Variants of a minibinder for bacterial single-stranded DNA-binding protein

The starting design is a 66-residue minibinder whose three helices lie against strands and loops of a bacterial single-stranded DNA-binding protein. All structures here are computer models, and the effects on binding are predicted from them, not measured.

Target sequence: MFNSLILKVMATSTNNTNSFNLSGFVAVNANIRNFEKSSVARFPLSVSRTEANGDESIRKSALVNCECWRKSEDASTFELLKKGKLVQVSGFIRPEEWTSEDGTKHNRIVFVATSVSELSTEKKTDGKKSAKGKASKKKAA

Starting binder: PSEEMLRAFVAQQPLEELEDWYADNVADLREAEARGRSERYLEDMRYFLRVQRRYIDELRRRRAAQ

Structure prediction before any mutation:
Amino acid sequence: MFNSLILKVMATSTNNTNSFNLSGFVAVNANIRNFEKSSVARFPLSVSRTEANGDESIRKSALVNCECWRKSEDASTFELLKKGKLVQVSGFIRPEEWTSEDGTKHNRIVFVATSVSELSTEKKTDGKKSAKGKASKKKAA
Amino acid sequence: PSEEMLRAFVAQQPLEELEDWYADNVADLREAEARGRSERYLEDMRYFLRVQRRYIDELRRRRAAQ
Repeated sequence: MFNSLILKVMATSTNNTNSFNLSGFVAVNANIRNFEKSSVARFPLSVSRTEANGDESIRKSALVNCECWRKSEDASTFELLKKGKLVQVSGFIRPEEWTSEDGTKHNRIVFVATSVSELSTEKKTDGKKSAKGKASKKKAA
Repeated sequence: PSEEMLRAFVAQQPLEELEDWYADNVADLREAEARGRSERYLEDMRYFLRVQRRYIDELRRRRAAQ
């Protein structure tokens, strides 16, 4: 019984952990490619993290190589993948490899989004909006 | 995003995907111009296009030298 339970738990958990959950801005409109039964949208997601740097903080950012697959008839989700949209994506990572014509081997890490949702950026009223305008009366000479 | 970030991202892409994406991005820029998007929005798109074009040209020069 104990050995059988351990094997069952290992079988259900022996899939290595491979998941991500990120939010960020779509840096450019997604590149969409259509195939017979499916479509893929590829997009750079701008992800950042604020880290301590002595007494200050520093913001570190990267463009994450994302893709999202859909059946061709269900491609309405791709409307979220437009430049400037704030999205939350989750899924798993996958290596991709290819060999260029000169025989050079290449690879990249792709973040495969199995879920994409838009996050609101405009209706947040937490006081982060700056009213640092100049006095508006200074438009005349 | 910074030029360094854009270069790092673009460098991860196969040439054929970059060329397809570049063509789509040009079309997207034309649409954004027609919609009257802000100057900042348009300049960001143009900046990314310049980074893509530069890298595509570099890859093509490398292939021509083989």

The binder's first helix sets M5 and F9 against the strands around target L63. From the second, W21 rests on a patch including target F43 and P44, while E17 pairs with target R108. The third reaches target V28, K83 and E101. Below, residues belong to the binder unless marked as the target's, and each variant is built on the reference, the best design so far.

In the second helix, E17 forms a salt bridge with target R108 near target E96, and D28 hydrogen-bonds to target N29. Would you expect E to K at position 17, with D to T at position 28, to help the binder engage? No, it should greatly hinder engagement. No reliable pose emerges. Reversing the charge beside an arginine plausibly causes repulsion, though either edit could contribute.

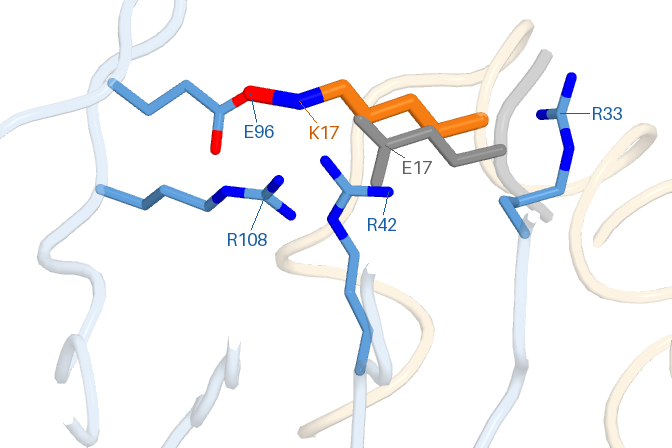
E to K at position 17, with the old side chain gray, the new one orange, and target R33, R42, E96 and R108 blue. Only one of the repeated predictions is pictured each time, with dashes for its possible hydrogen bonds; the text goes by what most predictions agree on, which may be fewer bonds.

M5 lies against target S61, A62 and L63, and the loop residue Q13 hydrogen-bonds to target R108. Is it true that a variant with M to W at position 5 and Q to T at position 13 binds about as well as the reference? No, it is predicted to bind worse. W5 misses target L63, and T13 only grazes target W98 and R108. The rigid ring may fit less well than flexible methionine, and threonine may be too short for the hydrogen bond.

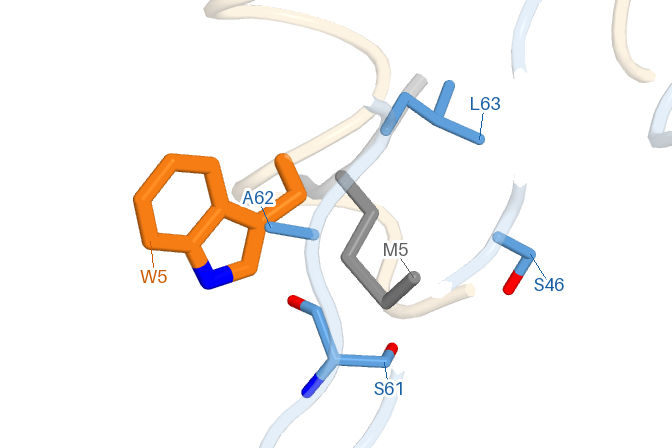
M to W at position 5, beside target S46, S61, A62 and L63.

M5 covers target S61 through L63, while F48 in the third helix touches target V28. Would M to E at position 5 and F to E at position 48 compromise the binder's hold? Yes, the modelled hold weakens. E5 hydrogen-bonds to target S61 and E48 pairs with target K83, but these polar links apparently cannot replace the lost nonpolar packing.

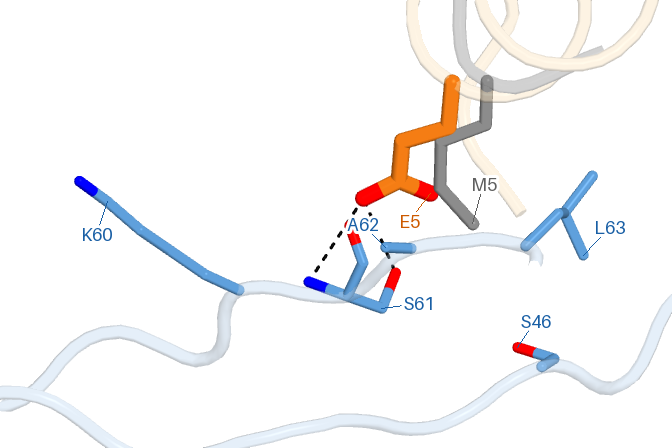
M to E at position 5, beside target K60, S61, A62 and L63.

The loop residue P14 rests on target W98, and E17 bridges to target R108. Were the binder to carry P to Y at position 14 and E to D at position 17, how would it fare? Likely far worse than the reference. The model cannot place it with confidence. Losing proline may loosen the loop, and aspartate may keep the charge but lack the reach.

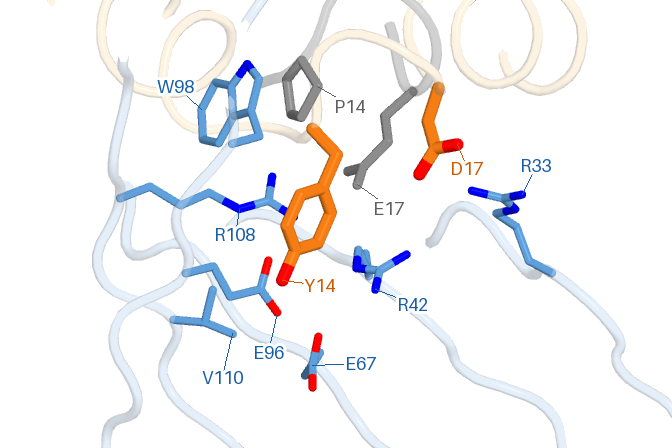
P to Y at position 14 and E to D at position 17, overlaid on the earlier pose near target R42, W98 and R108.

L6, in the first helix, only brushes target L63. What does L to Y at position 6 do to affinity? It raises predicted affinity greatly, and this variant becomes the reference. Y6 lies against target V28 and L63, so the larger ring probably fills a nonpolar space that leucine leaves open.

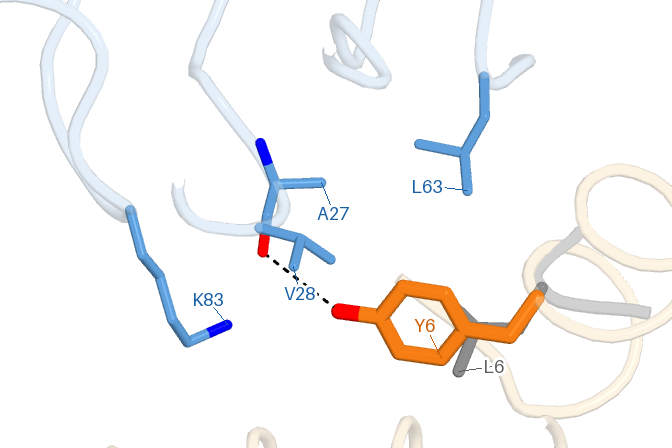
L to Y at position 6, beside target A27, V28, L63 and K83.

Y55, in the third helix, has no lasting contact with the target. What's the verdict on Y to Q at position 55? Indifferent, with no real change in predicted binding, so the edit is not kept. Glutamine makes no lasting contact either, which probably explains the tolerance.

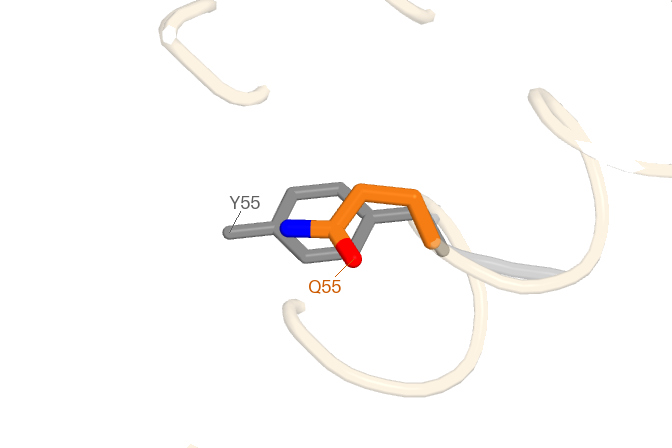
Y to Q at position 55, with no target residue near enough to draw.

In the reference's second helix, D24 forms a salt bridge with target R33, and N25 skims target V28 and N29. Would you expect D to N at position 24 and N to S at position 25 to help? Yes, they should help, and both enter the reference. N24 hydrogen-bonds to target N31, while S25 has no stable partner. F9 gains target F43, and W21 trades target V28 for target R42, so the pair may let these rings settle better onto the strands.

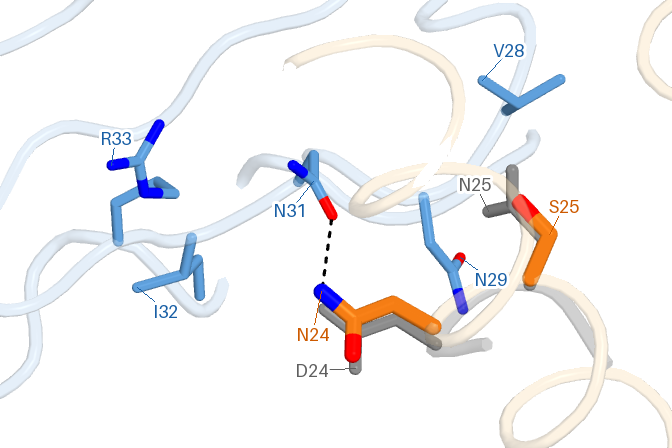
D to N at position 24 and N to S at position 25, near target V28, N29, N31 and R33.

F9 now sits among target F43, P44, L63 and N65, and E16 in the second helix lies near the like-charged target E101. Is it true that F to A at position 9, with E to S at position 16, leaves binding about equal? No, computed binding is far worse, with no dependable pose. Removing the ring probably empties a central contact, outweighing any relief from repulsion.

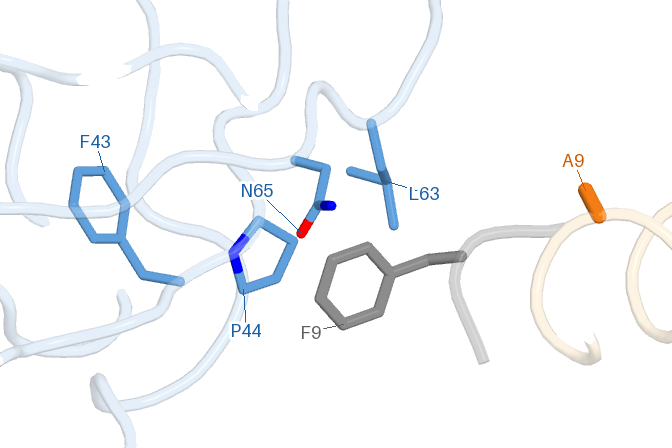
F to A at position 9, overlaid on the earlier pose among target F43, P44, L63 and N65.

Q13 hydrogen-bonds to target R108, and P14 leans on target W98. Would Q to F at position 13 and P to R at position 14 compromise the hold? Unlikely; the predicted hold stays about the same, and the reference stands. F13 lies against target R108, R14 against target W98, and Q12 gains a hydrogen bond to target N65. The new contacts seem to substitute for the old.

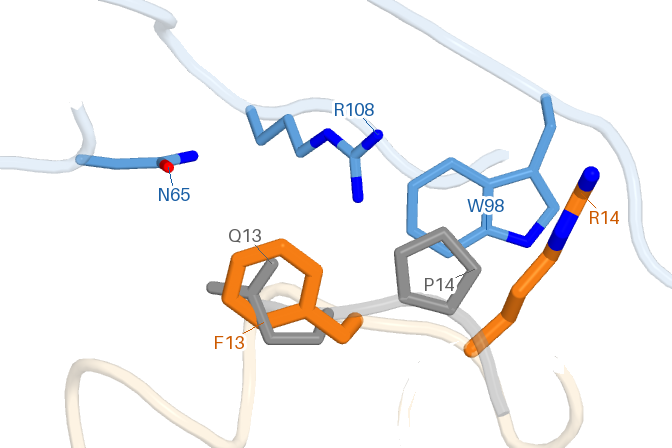
Q to F at position 13 and P to R at position 14, near target N65, W98 and R108.

M5 touches target S61, A62 and L63, and W21 spans target N31, R42, F43 and P44. How would a binder with M to N at position 5 and W to F at position 21 fare? Likely far worse than the reference. N5 keeps only a hydrogen bond to target S61. F21 retains the same partners, but E17 loses a salt bridge to target R42. Lost methionine packing and a smaller ring may both matter.

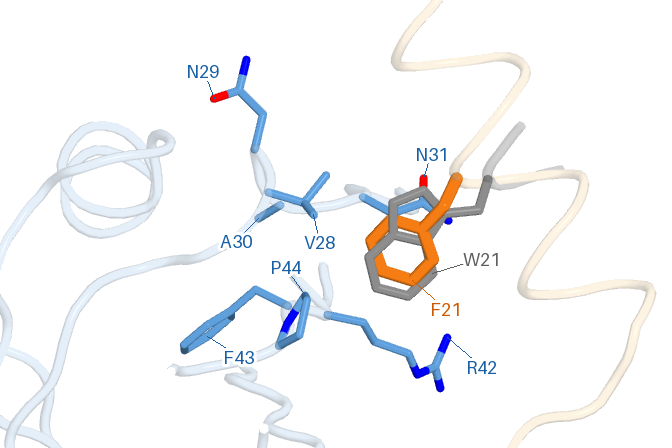
W to F at position 21, beside target N31, R42, F43 and P44.

Q13 offers target R108 a hydrogen bond, and W21 covers the strand patch around target F43. What do Q to M at position 13 and W to F at position 21 do to affinity? They lower it in the prediction. M13 scarcely reaches target W98 and R108, and F21 touches target V28 and N31 but leaves target R42 through P44. Both variants carrying F21 lose ground, suggesting a preference for tryptophan's broader ring, though neither isolates it.

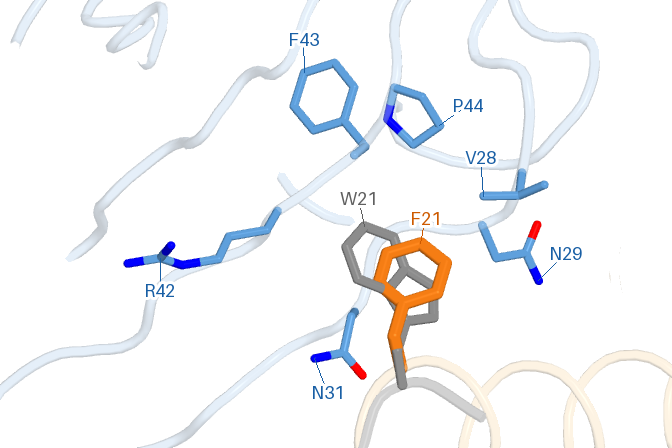
W to F at position 21, with target V28, N31, R42, F43 and P44.

F9 nestles against target F43, P44, L63 and N65. What's the verdict on F to N at position 9 alone? Unfavorable, with much weaker predicted binding. No trustworthy pose is found. A small polar amide probably cannot replace a ring on this largely nonpolar patch, consistent with the alanine variant.

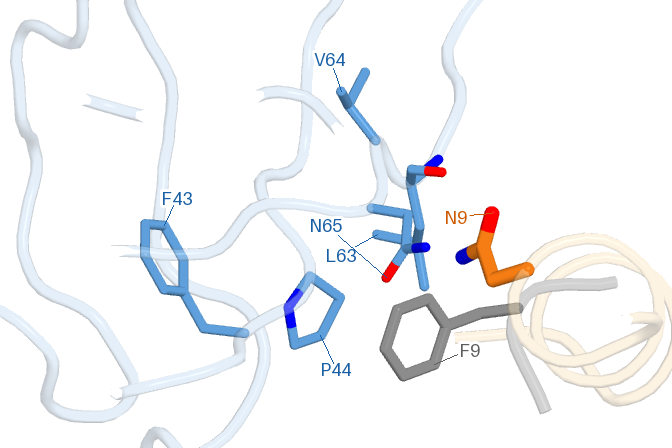
F to N at position 9, overlaid on the earlier pose among target F43, P44, L63 and N65.

Neither Y47 nor Y55, both in the third helix, consistently touches the target. Would you expect Y to L at position 47 and Y to Q at position 55 to help? Yes, they should help, and both are carried forward. The new side chains also lack stable contacts, while Y6 gains a hydrogen bond to the backbone of target A27 and Q12 loses one to target R108. The earlier neutral result at position 55 hints at an indirect effect of position 47, but the contacts do not settle the cause.

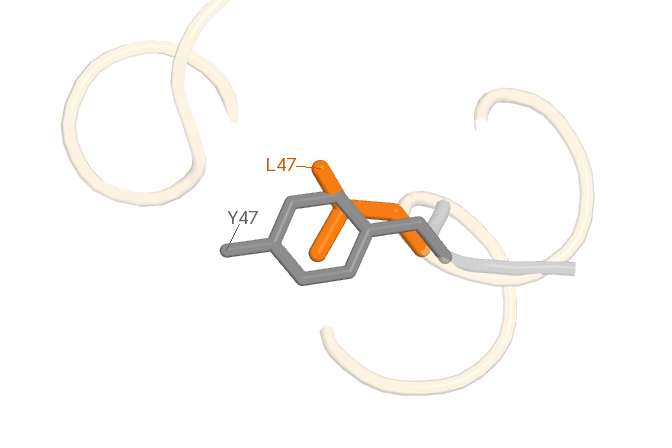
Y to L at position 47, with no target residue near enough to draw.

Q12, ending the first helix, lightly brushes target N65, W98, R108 and I109. Is it true that a variant with Q to E at position 12 binds about as well as the reference? Yes, they are predicted to be about equal, and the edit is not kept. E12 lies against target R108 with a backbone hydrogen bond but no salt bridge, which may be why the charge adds little.

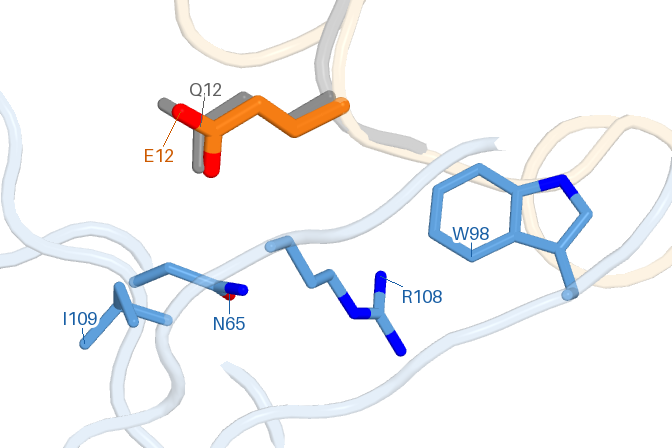
Q to E at position 12, near target N65, W98, R108 and I109.

P14 touches target W98, and E17 now pairs with both target R42 and R108. Would P to I at position 14 and E to K at position 17 compromise the hold? Yes, it is expected to weaken severely, and the pose is uncertain. Since one variant tolerates losing the proline, a lysine facing two arginines is the likelier cause.

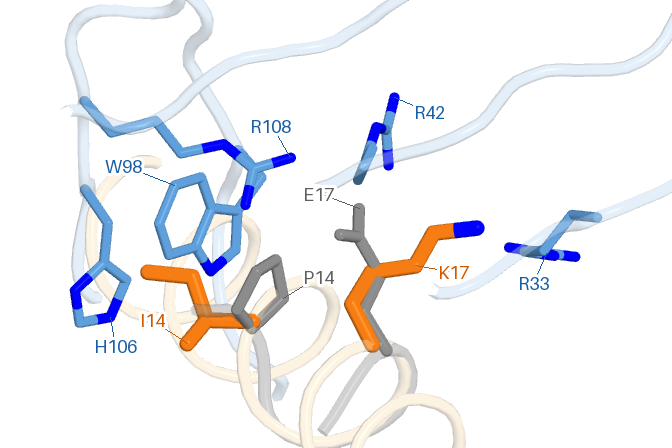
P to I at position 14 and E to K at position 17, overlaid on the earlier pose near target R42, W98 and R108.

Y6 rests on target V28 and L63 and hydrogen-bonds to the backbone of target A27, while F48 also touches target V28. Were the binder to carry Y to R at position 6 and F to I at position 48, how would it fare? Likely far worse than the reference. R6 keeps the hydrogen bond but loses the packing, while I48 touches target V28 and K83. The missing tyrosine ring is a plausible cause, though the edits are not separated.

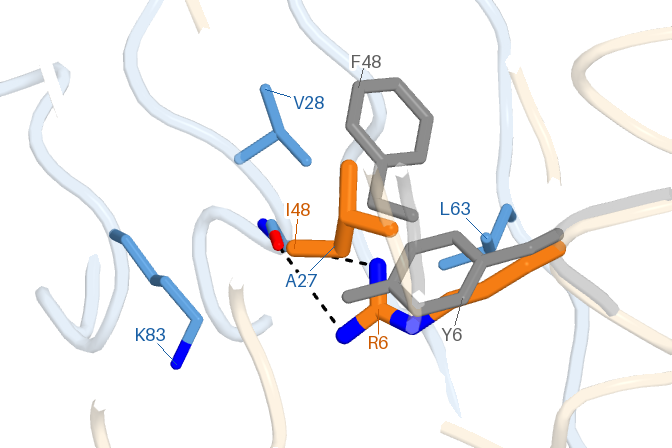
Y to R at position 6 and F to I at position 48, near target A27, V28, L63 and K83.

The best design overall carries Y6, N24, S25, L47 and Q55. It is predicted to bind far better than the start, with a confidently modelled interface.

Final binder: PSEEMYRAFVAQQPLEELEDWYANSVADLREAEARGRSERYLEDMRLFLRVQRRQIDELRRRRAAQ

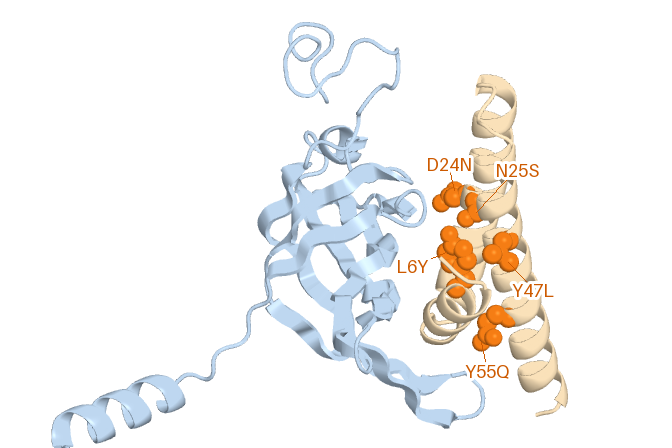
The final complex, with the target pale blue, the binder pale orange, and side chains that differ from the start as orange spheres.

What does this target want from a binder? The predictions favor broad nonpolar cover of target V28, F43, P44 and L63, supplied by flexible methionine at position 5, tyrosine at 6, phenylalanine at 9 and probably tryptophan at 21, with F48 alongside. Around that core, they favor glutamate at 17 to meet target R42 and R108, and the neutral polar pair N24 and S25, with N24 bonding to target N31. L47 and Q55 appear to help indirectly as a pair, and positions 12 to 14 allow some change when contact with target W98 and R108 survives. The predictions argue against small or charged replacements for the core rings, short polar or acidic side chains at position 5, and a shortened or positive side chain at position 17.